The target is the flagellar export chaperone FlgN from Thiomicrospira.

Target sequence: MPVSHLNKLSLQLEQLGTGLTEFKDLLVQETSFLSNNDISSLNQITLKKQSLADNLEDQITTIQQIYPINFADLDNPELDNLPPEQRFQINKIANLSNQCFHLNRKNGMIIAALTSLNTELLNQLSPEESKVNLYGASGKTKKPDTKKTLGTA

Starting minibinder: MEKEVEDFARRFARAIERFEELFKRLKKKKGGNLLDLFRLFLRLVRLTVEGQRFLLKLLEKKKKKEKKRK

All structures and effects on binding are computed rather than measured, and reflect how a prediction judges the interface.

## Variant 1

Swapping K27S, L58S and K62V into the starting design, the first parent, is predicted to leave the complex about as stable. S27 gives up a hydrogen bond to target N98, and S58 gives up packing against target T115 and L122. However, S58 takes over the hydrogen bond to target N118 from K62, while V62 still covers target L121 and L122, which may limit the cost. The parent stays.

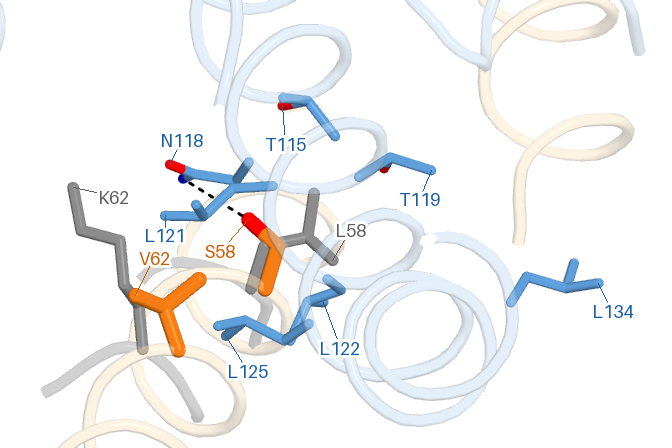
K62V and L58S near target N118, L121 and L122, with old side chains gray, new ones orange and target residues blue. In every panel, a dashed line is a polar contact in that particular model; the discussion ignores those that don't recur across predictions.

## Variant 2

The sequence containing A13Y, V45E and E60S is predicted to bind more loosely and is set aside. Y13 rests against target M109, and S60 loses only marginal contacts. E45 reaches target K49 but places a carboxylate against target F23, where valine offers a nonpolar surface. Stripping water from that charge is a plausible cost.

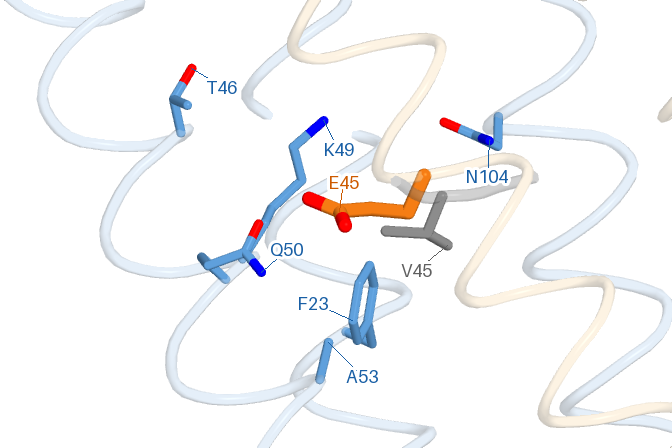
V45E beside target F23 and K49.

## Variant 3

Predicted affinity following E2D, I16W and L34F is essentially unchanged, so the parent stays. D2 hydrogen-bonds to target N123. F34 trades target A72 and A94 for a broader patch including I60, F71 and L74, while W16 keeps target R105 but leaves G108 and M109. These gains and losses may cancel.

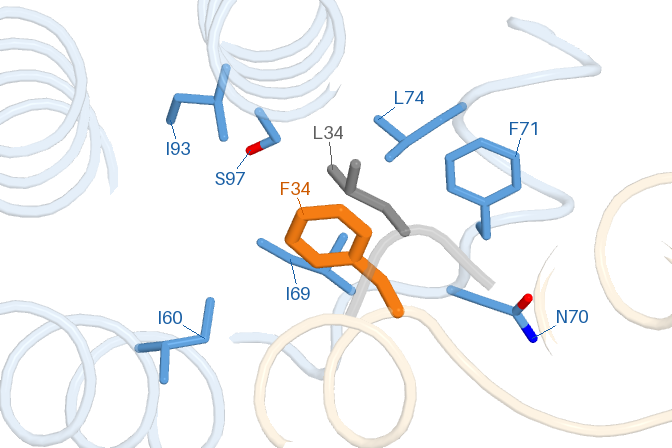
L34F among target I60, I69, F71, L74 and S97.

## Variant 4

Together, V5S, A9T and E20Y in the binder's first helix are predicted to favor binding, and this variant becomes the parent. S5 and T9 keep contact with target T119 and S116, respectively. Y20 spreads across target F101, H102 and R105, and binder E17 takes over the salt bridge to R105. Adding aromatic packing while preserving a charge pair could explain the gain, though no swap is tested alone.

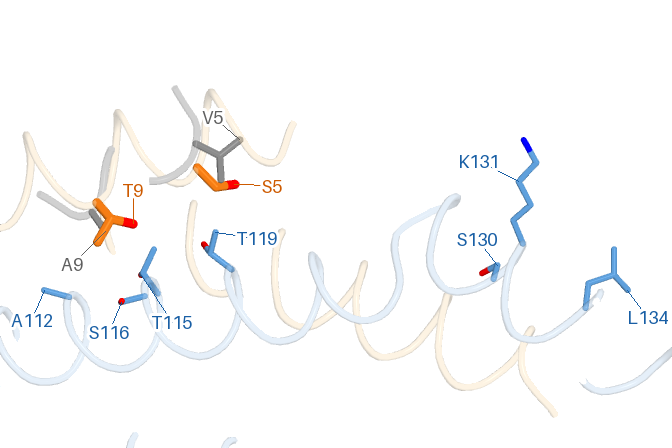
A9T and V5S near target T115, S116 and T119.

## Variant 5

Within the binder, F12E, L44N and L56M greatly decrease predicted affinity and are dropped. The F12 ring covers target G108, I111 and A112, whereas E12 only grazes I111. N44 keeps target F101 but loses N104 and R105, and M56 shifts from target I39 toward T46. Uncovering the nonpolar patch beneath F12 probably contributes.

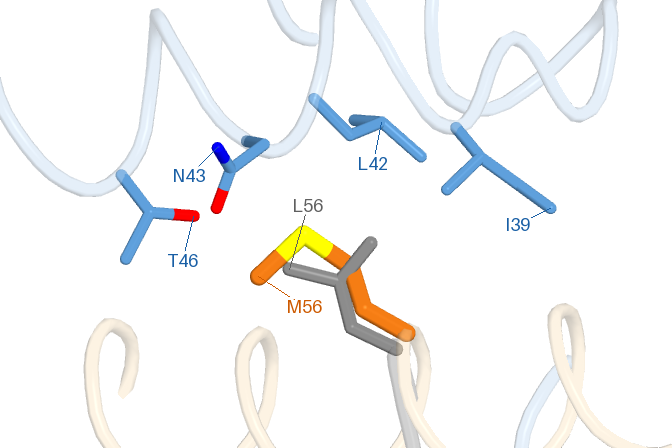
L56M beside target I39, L42, N43 and T46.

## Variant 6

With E2N, L40S and Q52N included, the binder is expected to underperform the parent, which stays. N2 moves from target N123 to T119, and S40 loses a faint contact with target F101. N52 retains hydrogen bonds to target E30 and T46 but not K49, suggesting that the shorter amide cannot span this polar cluster.

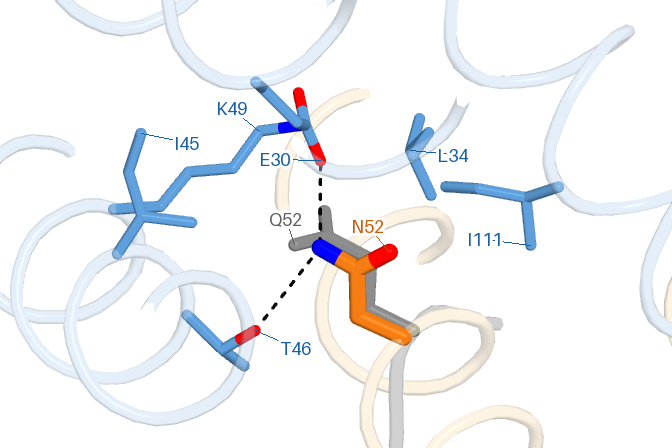
Q52N among target E30, T46, K49 and I111.

## Variant 7

The computed outcome of F12R, F38Y and L56E is a much less stable complex, so none is kept. R12 merely brushes target A112. Y38 carries a hydroxyl into the hydrophobic pocket at target L16, L20 and I60, and E56 exchanges packing on target I39 and L42 for hydrogen bonds to N43 and T46. Each swap adds polarity at a nonpolar contact, so all three may share in the loss.

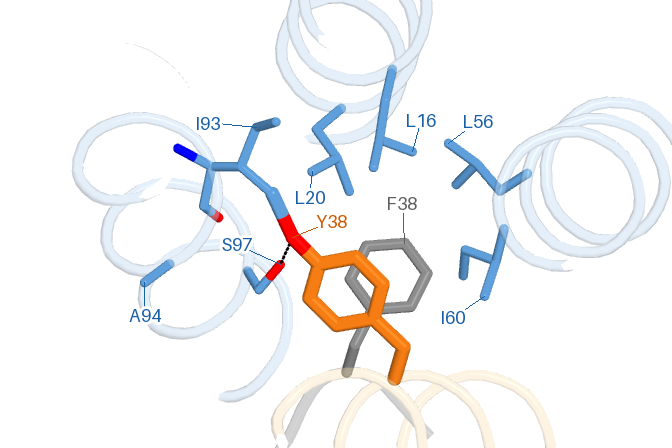
F38Y among target L16, L20, I60, I93 and S97.

## Variant 8

The sequence containing F12T, L44D and T48N binds far more loosely in the prediction and is discarded. T12 has no stable partner. D44 and N48 both hydrogen-bond to target N104, but D44 leaves target F101 and R105, and N48 loses the bond to target K49. The polar contacts apparently cannot make up for what is lost.

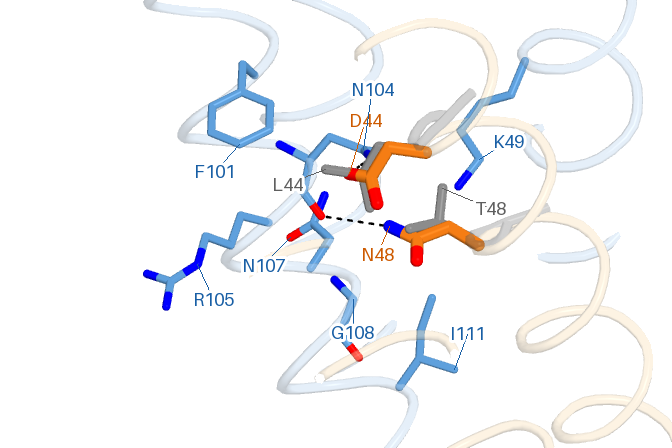
T48N and L44D near target K49, F101, N104 and R105.

## Variant 9

Predicted affinity following N33D, F41Y and E66D turns out lower, and the parent stays. Binder positions 33 and 66 have little contact before or after. Y41 still lies against target F23, C100 and F101 and adds a hydrogen bond to N104, while binder L44 loses its backbone bond to that residue. The hydroxyl may disturb an existing network.

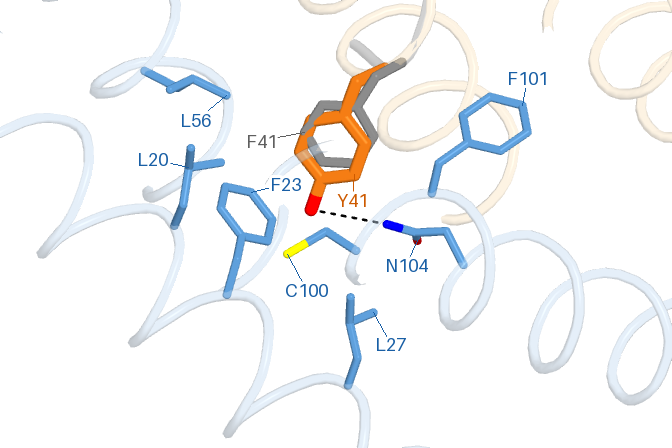
F41Y among target F23, C100, F101 and N104.

## Variant 10

K30Y in the binder's loop, with L42R and T48S in its second helix, is predicted to strongly disfavor binding, and the set is dropped. Position 30 remains peripheral. R42 forms salt bridges with target D54 and E57 but abandons A53 and L56. S48 keeps the hydrogen bonds to target K49 and N104 without threonine's packing on N104. Close packing seems to matter more here than added charge pairs.

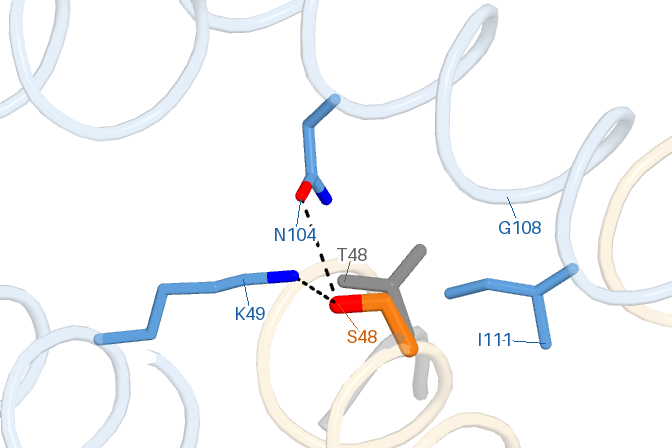
T48S beside target K49 and N104.

## Variant 11

Within the binder, I16W, L42Y and T48W sharply decrease predicted affinity and are not kept. The binder cannot be placed reliably, so no new contacts can explain the result. Because I16W is tolerated in variant 3, crowding is more plausible where L42 meets target A53 and L56, or where T48 meets target K49 and N104.

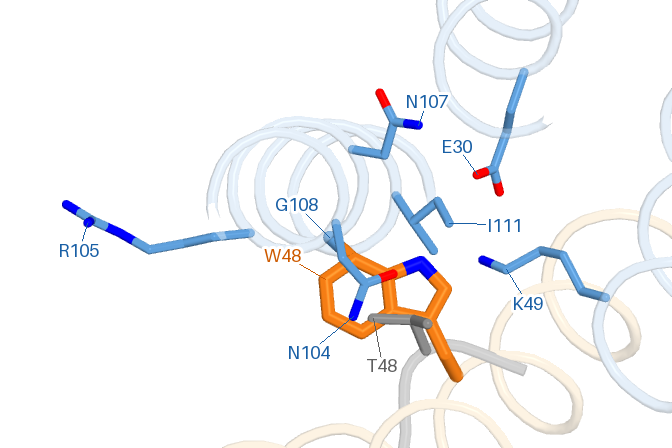
T48W with target K49, N104, G108 and I111.

## Variant 12

With K27Y, F38K and L58N included, the binder is expected to fall far behind the parent, which stays. Y27 leans on target A94 and N98, and N58 replaces packing with hydrogen bonds to target N118 and T119. K38 retains target L16 and I60 but loses L20 and L56. A charge replacing a ring in this hydrophobic pocket is a likely liability.

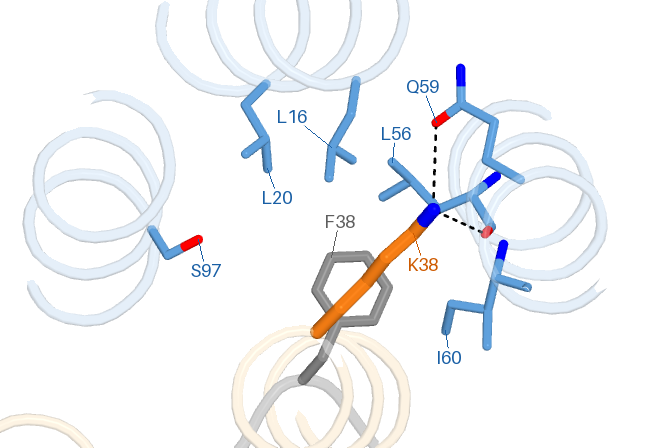
F38K among target L16, L20, L56 and I60.

## Variant 13

The computed outcome of F12Y, R46K and R53K is a complex of similar stability, so the parent stays. Y12 preserves the packing on target G108, I111 and A112 and hydrogen-bonds to the G108 backbone. K46 keeps the salt bridge to target E57 but not D54, and K53 bonds to target Q50. Compared with variants 5, 7 and 8, this suggests that an aromatic ring is what matters at binder position 12.

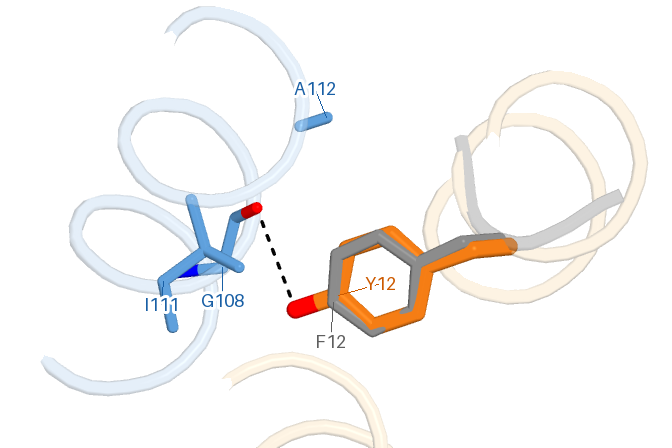
F12Y beside target G108, I111 and A112.

## Variant 14

The sequence containing R46M, L55M and E60N is predicted to bind less tightly and is set aside. M55 extends its packing from target L114 to L34 and I111, but N60 draws back from target I39. M46 touches target Q50 and forfeits the salt bridges to D54 and E57. Losing that charge pairing may outweigh the added packing.

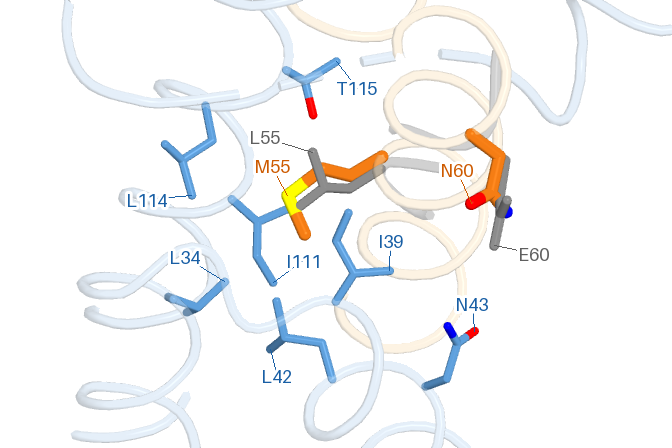
L55M and E60N near target L34, I39, I111 and L114.

## Variant 15

Predicted affinity following E2V, L34V and L44Q turns out higher, and this variant becomes the parent. V2 still meets target N123, while V34 keeps target A94 and exchanges A72 and I93 for I90. Q44 maintains packing on target F101 and adds hydrogen bonds to its backbone and to N104. Glutamine may have the reach to combine these roles, unlike the shorter N44 and D44, though its contribution is not isolated.

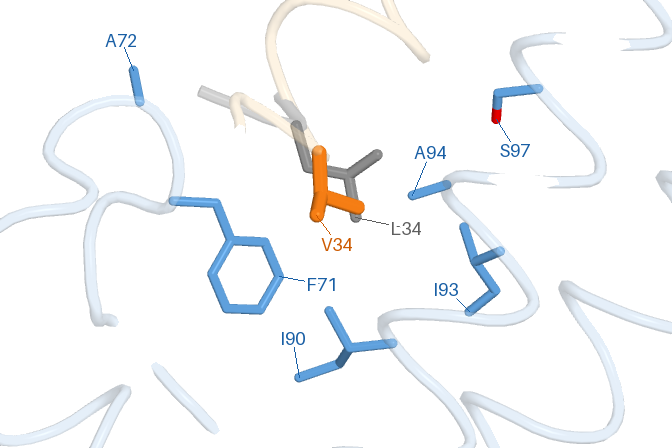
L34V near target A72, I90, I93 and A94.

## Variant 16

G32D in the loop, with F41Y and K65A in the second helix, is predicted to disfavor binding, so the parent stays. Position 32 remains marginal, and A65 loses the hydrogen bond to target S126. Y41 keeps target F23, C100 and F101 but loses L20, L27 and N104. As in variant 9, the pocket appears to suit phenylalanine better, although other swaps accompany F41Y both times.

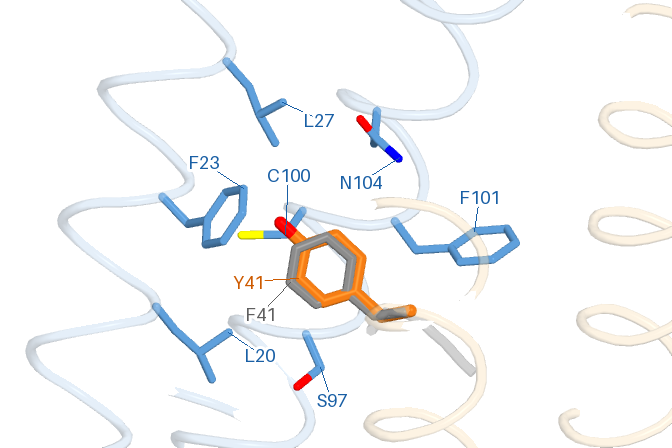
F41Y among target L20, F23, L27, C100 and F101.

## What the predictions favor

The best design is variant 15, which carries E2V, V5S, A9T, E20Y, L34V and L44Q. It is predicted to bind far better than the starting design, with a confidently modelled interface.

Final sequence: MVKESEDFTRRFARAIERFYELFKRLKKKKGGNVLDLFRLFLRQVRLTVEGQRFLLKLLEKKKKKEKKRK

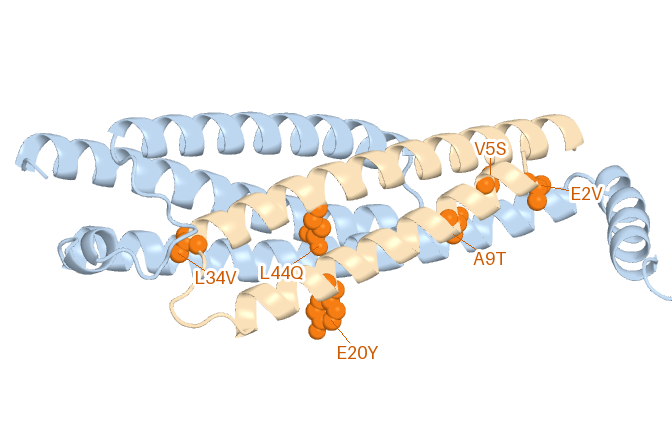
The final complex, with the target pale blue, the binder pale orange and side chains that differ from the start as orange spheres.

Since the swaps come in groups, preferences at single positions are inferences. The predictions favor a nonpolar face along the binder's second helix: F38 against target L16, L20 and I60, F41 against target F23 and C100, L42 against target A53 and L56, V45 against target F23, and L56 against target I39 and L42. On the first helix, they favor phenylalanine or tyrosine at position 12, over target G108, I111 and A112, and Y20 with E17 beside target R105.

Polar side chains appear to need a suitable length. The favored set is Q44 and T48 at target N104, Q52 spanning target E30, T46 and K49, and a positive charge at binder position 46 facing target D54 or E57. Binder positions 2 and 34 allow more variety, with 34 accepting hydrophobic groups of different sizes.

The predictions argue against charges or hydroxyls in the hydrophobic pockets, removing the ring at position 12, shortening the glutamines, and adding bulk at positions 42 and 48. They favor new hydrogen bonds and salt bridges chiefly where the nonpolar packing is preserved.